# Antibody Fv variants against a Bacillus oxidoreductase dimerisation domain protein

The starting design is a 232-residue antibody Fv that sits across the strands and adjoining loops of its target, a molybdenum cofactor oxidoreductase dimerisation domain-containing protein from Bacillus. All structures and outcomes here are computed predictions, untested by experiment.

Target sequence: MWAVSPNSMIVHPQNGQLIKHEVLDIFGWTWAENPIVSVEVSTDGGENWKEAIVEARKNVEWQKFSFRWLPKSAGEYLIIVRAFDSLGNCQPLTSRRNQVSRAMIFVQNSLDEKNLHPNID

Starting design: VH: EVQLVQSGAEVKKPGESLKISCKGSGYTFTDYYIGWVRQMPGKGLEWMGDIVPETGLIYYSEKFKVQVTISADKSISTAYLQWSSLKASDTAMYYCARRPEEPLFNFDYWGQGTLVTVSS VL: DIVMTQTPLSLSVTPGQPASISCRSSQSLANFLDINYLHWYLQKPGQSPQLLIYEASNRFEGVPDRFSGSGSGTDFTLKISRVEAEDVGVYYCMQTYELPSTFGQGTKVEIK

Predicted starting complex, target first:
């Protein structure tokens, strides 16, 4: 393969991270030989996808993406990010070096945070 | 045209209950959060909480979460702010406002306000 | 909680002259892409607040181009290039970088 296929990396949130139940900025990097023109984020393990904001290509630099998200409930979420380049190539869901970027996170209840130390709260 | 229409001014005594309303029209009500903002007489703006009408999820400011109850009835495109027992310090103007979902969390359209006066 | 500090708290302006309002946050409001979650509102006398500027520099629909926003990180400015009589009221900045959403104290703008 002469051209680098689309890739992504989630910088935040990190896999396994415990997150407060508040606005979460899902962000990181995307890269490919051709410009990345679209980045999609799923917060439900790939069932539904929404567009992220992605920087315009600057020279040959990696492009940042971000997606602001307010989780609707406490609990476990599988965050998935996939990038698309200008030629229509995209990250595959599985079984490749450039497969989609994933992070499993836990969104805590406000009450759970207060109850982490029983009899002290 | 996007509109948020609030219920009328209220004059109450300490200890009374109250429920004020905010009806959205001109848009898909369940696509937006509804927030409540307090403005005490002669003072600035304070965020009280948001509701996600589609799911009923509520985000309360810590200051207000034990003082008020926020709710919504999506079938009539209406959000509510209620007190079980009013205090004189609850005298204020109360605004509802909508927030676009992602990527923006600013308030874009506001109701006209509901003046609540609580006097002993 | 992010504290928002506005200066000045009051401003008296001759019609047709420029006005400038500062807003400072206790922490950066910029995300990874340098998008700043800082917004400006005008509350005209007897009215509810109305959105002027979102994400530091974007004018909301219907807002005249005499209003402009600038700044990043912790320091933001709203400018009115030529103040008109309809511009009187209290201006607020608000952050939506994190909950709770917080407002500045307000800047009252009056015409001399």
């Amino acid at each position: 393969m002469w051209a680098v296929s689309p890739n992504s990396m989630i910088v935040h949130p990190q896999n396994g991270q415990l997150i407060k139940h508040e606005v979460l900025d899902i962000f990181g990097w995307t890269w490919a030989e051709n410009p990345i023109v679209s980045v999609e984020v799923s917060t439900d393990g790939g069932e539904n996808w929404k567009e992220a904001i992605v920087e315009a290509r600057k020279n040959v630099e990696w492009q940042k993406f971000s997606f602001r998200w307010l989780p609707k409930s406490a609990g476990e979420y599988l965050i998935i990010v996939r990038a698309f380049d200008s030629l229509g190539n995209c990250q595959p869901l599985t079984s490749r070096r450039n497969q989609v970027s994933r992070a499993m996170i836990f969104v805590q209840n406000s009450l759970d945070e207060k109850n982490l130390h029983p009899n002290i709260d | 045209e996007v509109q948020l229409v609030q219920s009328g001014a209220e004059v109450k005594k300490p200890g009374e209950s109250l429920k004020i309303s905010c009806k959205g029209s001109g848009y898909t009500f369940t696509d937006y959060y509804i927030g409540w903002v307090r403005q005490m007489p002669g003072k600035g703006l304070e965020w009280m909480g948001d509701i996600v009408p589609e799911t009923g999820l509520i985000y309360y400011s810590e200051k207000f979460k034990v003082q008020v109850t926020i709710s919504a009835d999506k079938s009539i495109s209406t959000a509510y702010l209620q007190w079980s027992s009013l205090k004189a310090s609850d005298t204020a103007m109360y605004y509802c406002a909508r927030r676009p979902e992602e990527p923006l969390f600013n308030f874009d359209y506001w109701g006209q306000g509901t003046l609540v006066t609580v006097s002993s | 909680d992010i504290v928002m500090t506005q200066t000045p708290l009051s401003l008296s302006v001759t019609p047709g002259q420029p006005a400038s309002i500062s807003c400072r946050s206790s922490q950066s409001l910029a995300n990874f892409l340098d998008i700043n979650y800082l917004h400006w509102y005008l509350q005209k006398p007897g009215q509810s607040p109305q959105l002027l500027i979102y994400e530091a520099s974007n004018r909301f629909e219907g807002v005249p181009d005499r209003f402009s926003g600038s700044g990043s990180g912790t320091d933001f400015t709203l400018k009115i290039s030529r103040v008109e009589a309809e511009d009187v009221g209290v201006y607020y900045c608000m952050q939506t970088y994190e909950l709770p959403s917080t407002f500045g104290q307000g800047t009252k703008v009056e015409i001399k």

Numbering runs sequentially along each chain. In VL, CDR-L1 covers the surface around target Phe27, Ile53 and Lys64, while CDR-L3 offers backbone hydrogen bonds to target Arg68. The VH loops gather around target Leu70 and form salt bridges with target Lys50 and Lys72. Each round compares one mutation with the baseline, the best design so far.

## Round 1: VL F32L

VL Phe32 rests against target Phe27, Gly28, Trp29 and Lys64, and its backbone hydrogen-bonds to that lysine. The F32L variant probably binds far less strongly, so the baseline stands. No reliable pose emerges, but leucine may be too small to cover the patch that the ring spans.

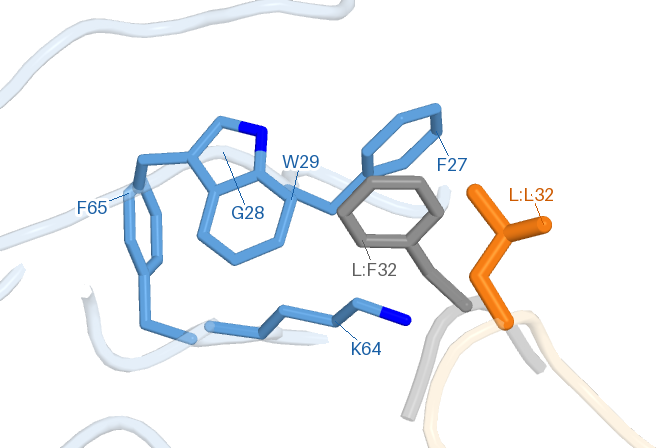
VL F32L beside target Phe27, Trp29 and Lys64, with the old side chain gray, the new one orange and target residues blue. Throughout, dashed lines are the polar contacts of just the one model drawn; the text counts only contacts that most of the models share.

## Round 2: VL Y37P

VL Tyr37 lies against target Arg68. With Y37P, the predicted verdict for binding is severe impairment, and the mutation is dropped. The variant cannot be placed with confidence. Proline removes the ring and restricts the backbone, either of which could unsettle this part of the interface.

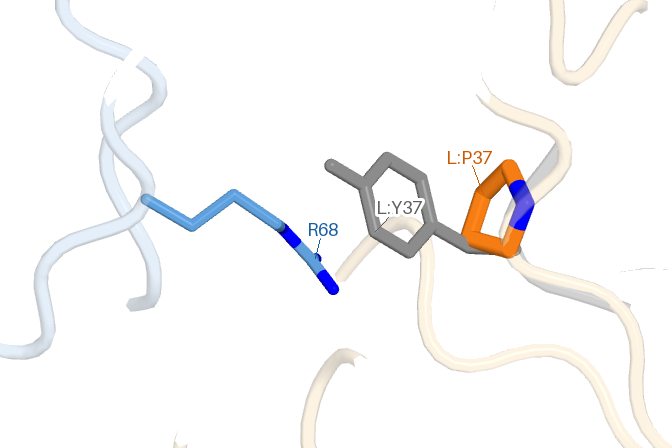
VL Y37P overlaid on the baseline pose, with target Arg68.

## Round 3: VL L33T

VL Leu33 touches target Ile53, Glu55, Lys64, Phe65 and Ser66. L33T leaves predicted affinity roughly unchanged, so leucine stays.

Threonine keeps those neighbours and hydrogen-bonds to target Ser66. The pose shifts: VH Glu54 gains a salt bridge to target Lys72 and VH Phe105 reaches target Val23, but VL Asp34 approaches the like-charged target Glu55. These gains and costs may cancel.

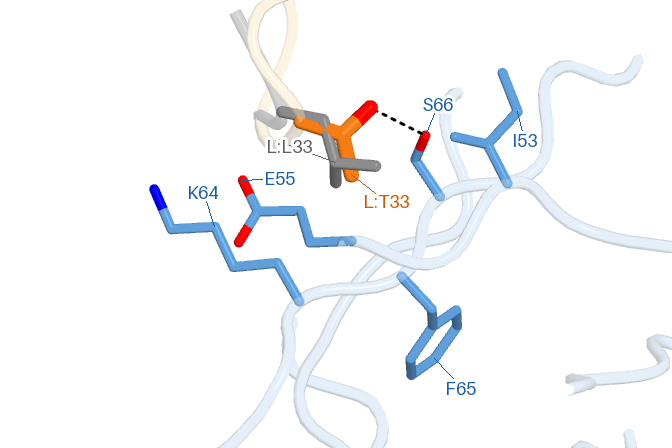
VL L33T with target Ile53, Glu55 and Lys64 to Ser66.

## Round 4: VL L33K

Lysine replaces VL Leu33 on the same patch around target Ile53 and Lys64. With L33K, modelled binding comes out much weaker than for the baseline, which is retained. There is no dependable pose. Since leucine and threonine both fit, the likely problem is a long, positively charged side chain beside target Lys64.

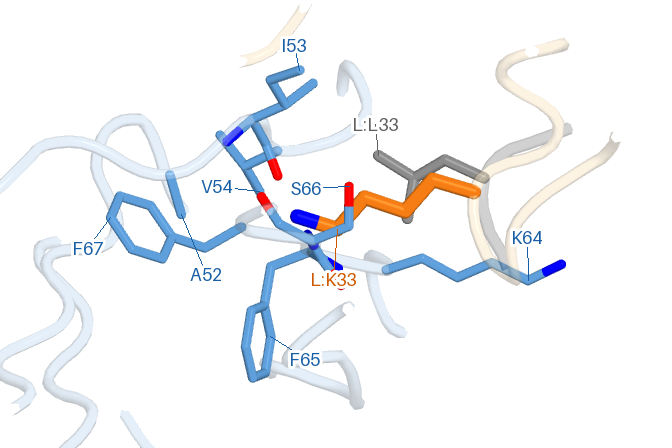
VL L33K overlaid on the baseline pose, with target Ile53 and Lys64 to Phe67.

## Round 5: VL F32H

Histidine replaces the VL Phe32 ring that meets target Phe27 and Trp29. The F32H variant is expected to bind far less strongly and is set aside. Its placement is uncertain. Taken with F32L, this suggests that the site needs a ring that is both large and nonpolar.

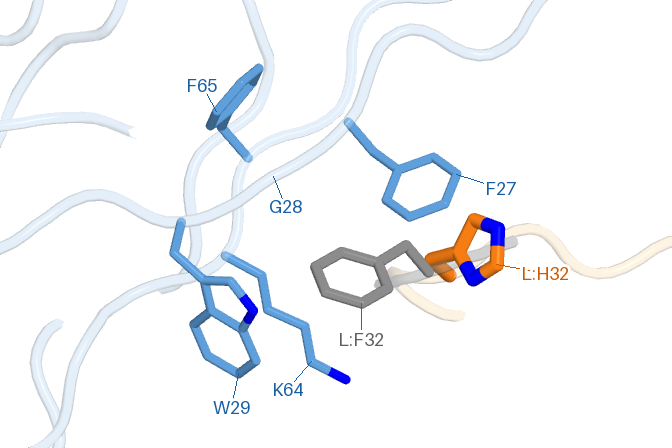
VL F32H with target Phe27, Gly28, Trp29 and Lys64.

## Round 6: VL L99M

VL Leu99, in CDR-L3, only grazes target Val23. If L99M is introduced, the computed verdict for binding is essentially no change, and leucine remains. Methionine reaches target Val23 and Leu70, and VH Glu54 pairs with target Lys72. These added contacts bring no evident benefit, and the structure does not show why.

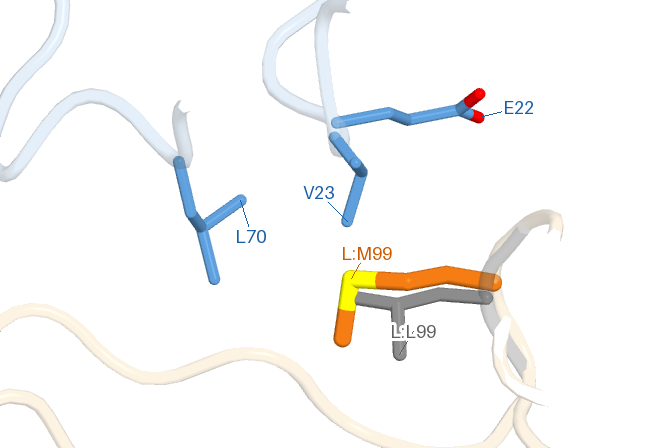
VL L99M with target Glu22, Val23 and Leu70.

## Round 7: VH P103Q

VH Pro103, in CDR-H3, makes only marginal contact with target Arg68. P103Q improves predicted affinity and enters the baseline.

The glutamine side chain hydrogen-bonds to the backbone of target Glu51 and Arg68 and lies against target Ile53 and Phe67. Its own backbone bonds to both the backbone and side chain of target Arg68, while VH Phe105 gains contact with target Val23. Glutamine supplies an amide side chain and a backbone NH, both absent from proline, which probably helps the loop pair with the target strand.

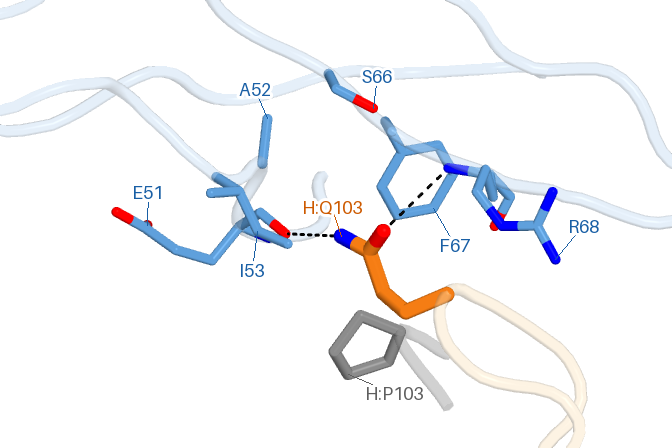
VH P103Q with target Glu51, Ile53, Phe67 and Arg68.

## Round 8: VH F105L

VH Phe105 now nestles among target Val23, Arg68, Trp69 and Leu70. With F105L, predicted binding comes out weaker than for the baseline, so phenylalanine stays. Leucine merely brushes target Arg68, the pose moves, and VH Glu102 and Gln103 lose contact with target Phe67. The larger ring may brace the whole loop.

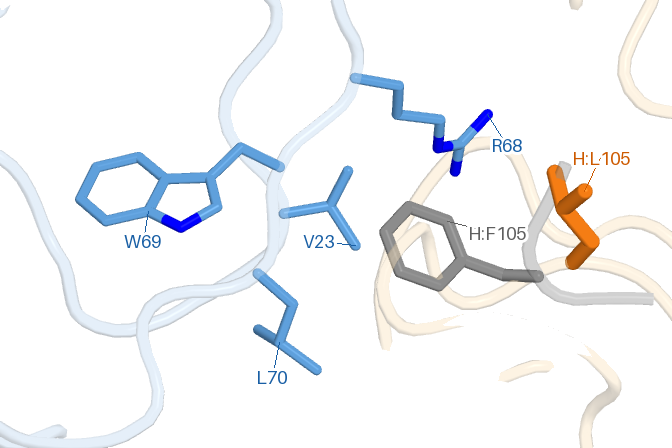
VH F105L with target Val23, Arg68, Trp69 and Leu70.

## Round 9: VH F105M

Flexible methionine takes the place of VH Phe105 beside target Val23 and Leu70. The F105M variant is predicted to bind less strongly and is not kept. Methionine finds no stable contact, and VH Tyr33 loses its hydrogen bond to the target Leu70 backbone. Hydrophobicity without the ring's shape seems insufficient.

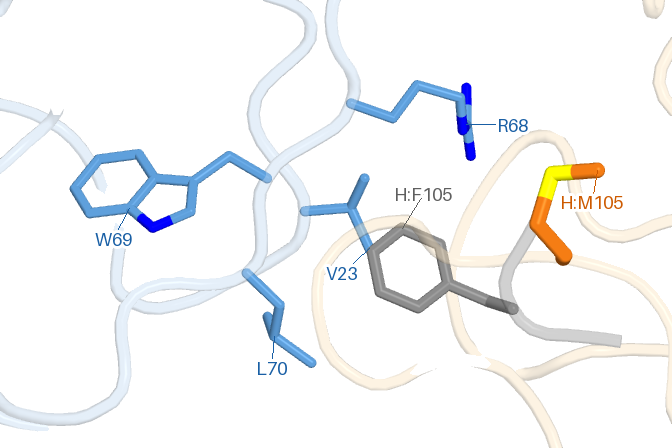
VH F105M with target Val23 and Arg68 to Leu70.

## Round 10: VL F32L

This mutation returns on the baseline carrying VH P103Q, where VL Phe32 still spans target Phe27 to Trp29 and Lys64. The predicted verdict for binding is severe impairment, and the baseline holds. Leucine retains only target Phe27, and VL Asn31 loses a hydrogen bond to target Asp25. The improved CDR-H3 apparently cannot compensate.

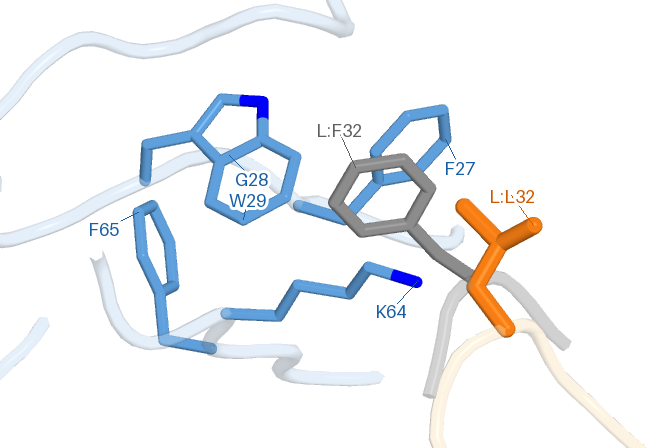
VL F32L with target Phe27, Gly28, Trp29 and Lys64.

## Round 11: VH Y59S

VH Tyr59, in CDR-H2, touches target His21 and Leu70 and hydrogen-bonds to the target Pro71 backbone. Predicted affinity is about maintained with Y59S, which is not carried forward. Serine keeps just a faint contact with target His21, suggesting that the tyrosine contributes less than its contacts imply.

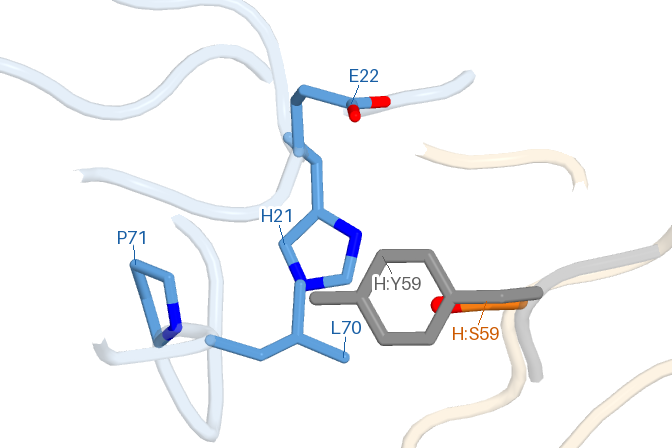
VH Y59S with target His21, Leu70 and Pro71.

## Round 12: VH F105Y

This mutation adds a hydroxyl to the VH Phe105 ring, which sits against target Val23 and Arg68 to Leu70. With F105Y, computed binding comes out weaker, leaving the baseline unchanged.

Tyrosine holds no consistent contact, and VH Leu104 meets target Val23 and Leu70 instead. The hydroxyl may be too bulky or polar for the site. Together with leucine and methionine, it points to a close fit for phenylalanine.

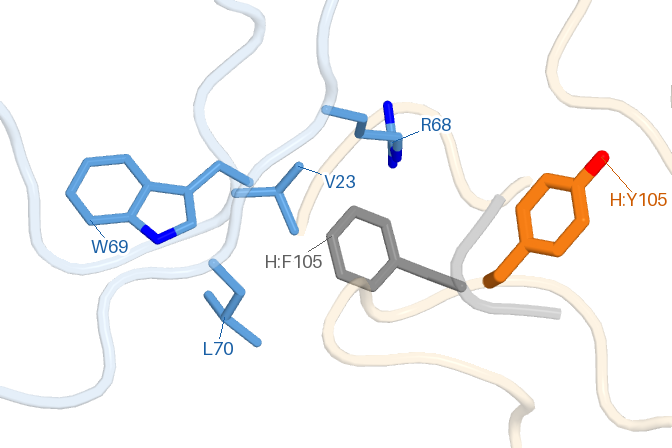
VH F105Y with target Val23, Arg68, Trp69 and Leu70.

## Round 13: VH L104S

In the baseline, VH Leu104 scarcely reaches target Arg68. L104S improves predicted affinity and joins VH P103Q in the baseline. Serine makes equally little contact, so the contacts do not explain the gain. A small polar residue may simply suit a loop position with little target surface to cover.

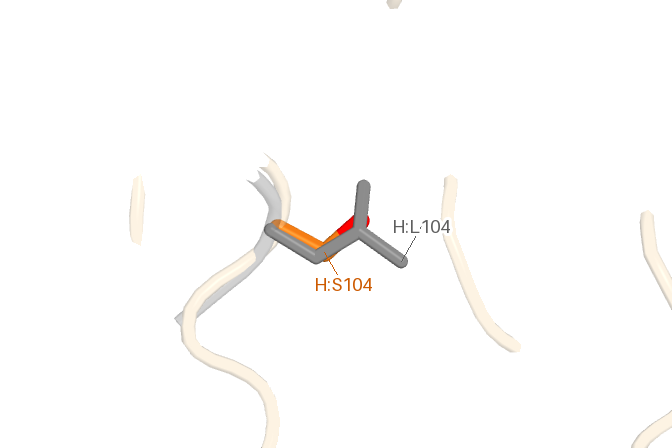
VH L104S, with no target residue close enough to be drawn.

## Round 14: VL F32L

With VH P103Q/L104S in place, VL Phe32 keeps its contacts with target Phe27 to Trp29 and Lys64. The F32L variant is again expected to bind far less strongly and is discarded. Leucine touches only target Phe27, and the bond from VL Asn31 to target Asp25 disappears. The need for this ring appears to hold across the backgrounds tried.

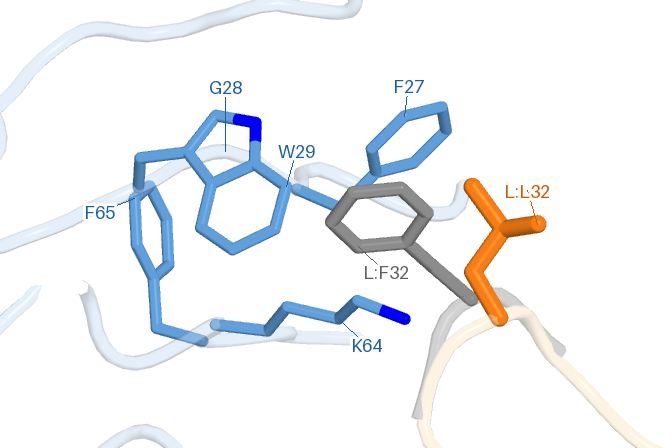
VL F32L with target Phe27, Trp29, Lys64 and Phe65.

## Round 15: VH L57F

VH Leu57, in CDR-H2, leans on target Lys72. If L57F is introduced, the modelled verdict for binding is improvement, and this variant becomes the baseline.

Phenylalanine extends along target Lys72, Ser73 and Ala74. Meanwhile, VH Glu101 trades packing against target Lys72 for a backbone-to-backbone hydrogen bond with target Leu70. Broader coverage of the target loop is a plausible source of the gain.

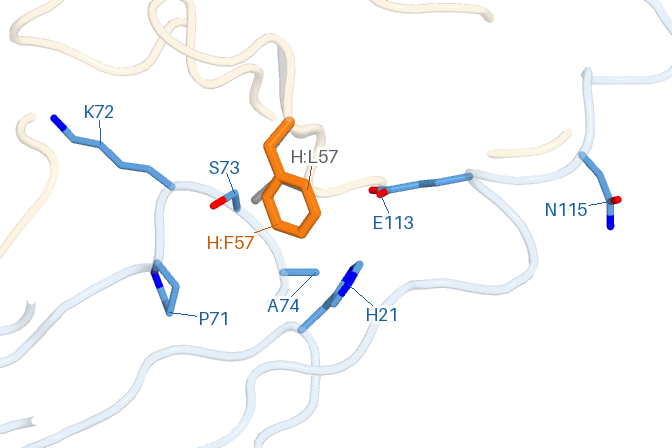
VH L57F with target His21 and Pro71 to Ala74.

## Round 16: VH Y33D

VH Tyr33, in CDR-H1, contacts target Leu70 and Lys72 and hydrogen-bonds to the backbone of that leucine. With Y33D, predicted binding comes out weaker than for the baseline, so tyrosine stays.

Aspartate forms a salt bridge with target Lys72, but VH Glu54 and Glu101 lose theirs, and the latter also loses its backbone bond to target Leu70. The new acid probably competes for a lysine that already has partners while giving up the ring's contacts.

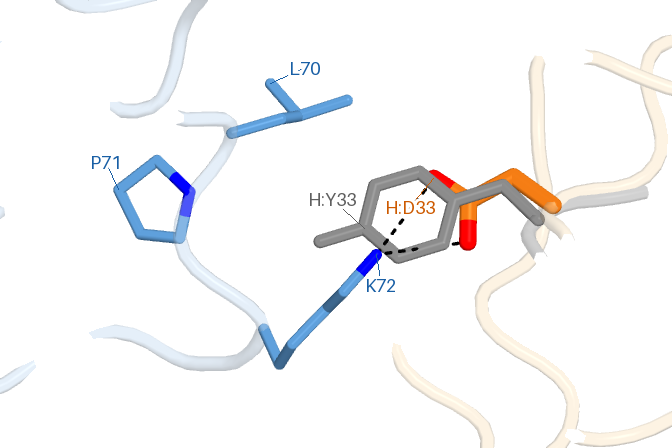
VH Y33D with target Leu70, Pro71 and Lys72.

## VH L57F/P103Q/L104S

The best design overall carries VH L57F/P103Q/L104S, with VL unchanged. It is predicted to bind far better than the starting design, and its interface is modelled with confidence.

Final design: VH: EVQLVQSGAEVKKPGESLKISCKGSGYTFTDYYIGWVRQMPGKGLEWMGDIVPETGFIYYSEKFKVQVTISADKSISTAYLQWSSLKASDTAMYYCARRPEEQSFNFDYWGQGTLVTVSS VL: DIVMTQTPLSLSVTPGQPASISCRSSQSLANFLDINYLHWYLQKPGQSPQLLIYEASNRFEGVPDRFSGSGSGTDFTLKISRVEAEDVGVYYCMQTYELPSTFGQGTKVEIK

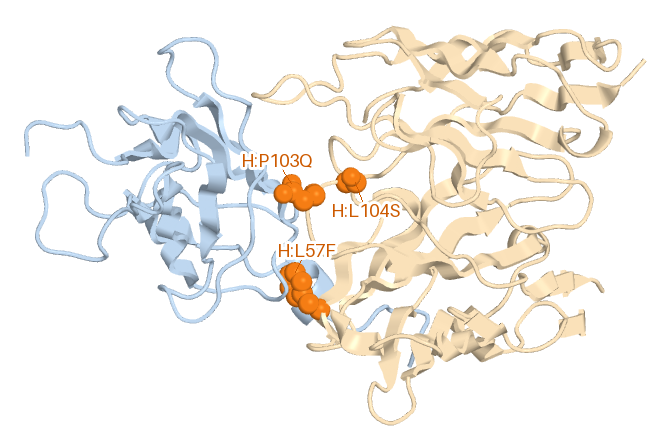
The whole final complex, with the target pale blue, the binder pale orange and side chains that differ from the start as orange spheres.

## What this target wants from a binder

The predictions favor two phenylalanine anchors: VL Phe32 against target Phe27, Trp29 and Lys64, and VH Phe105 between target Val23 and Leu70. Between them, target Arg68 is held by VL Tyr37, the CDR-L3 backbone and VH Gln103, whose hydrogen bonding appears to suit the strand better than proline. Along the target loop from Leu70 to Ala74, the models prefer aromatic VH Tyr33 and Phe57, with VH Glu54 and Glu101 pairing with target Lys72. Small, polar serine is favored over leucine at VH 104.

There is some latitude for threonine at VL 33, methionine at VL 99 and serine at VH 59. The predictions argue against replacing either anchor, even conservatively, and against lysine at VL 33, proline at VL 37, or exchanging VH Tyr33 for another acid beside target Lys72.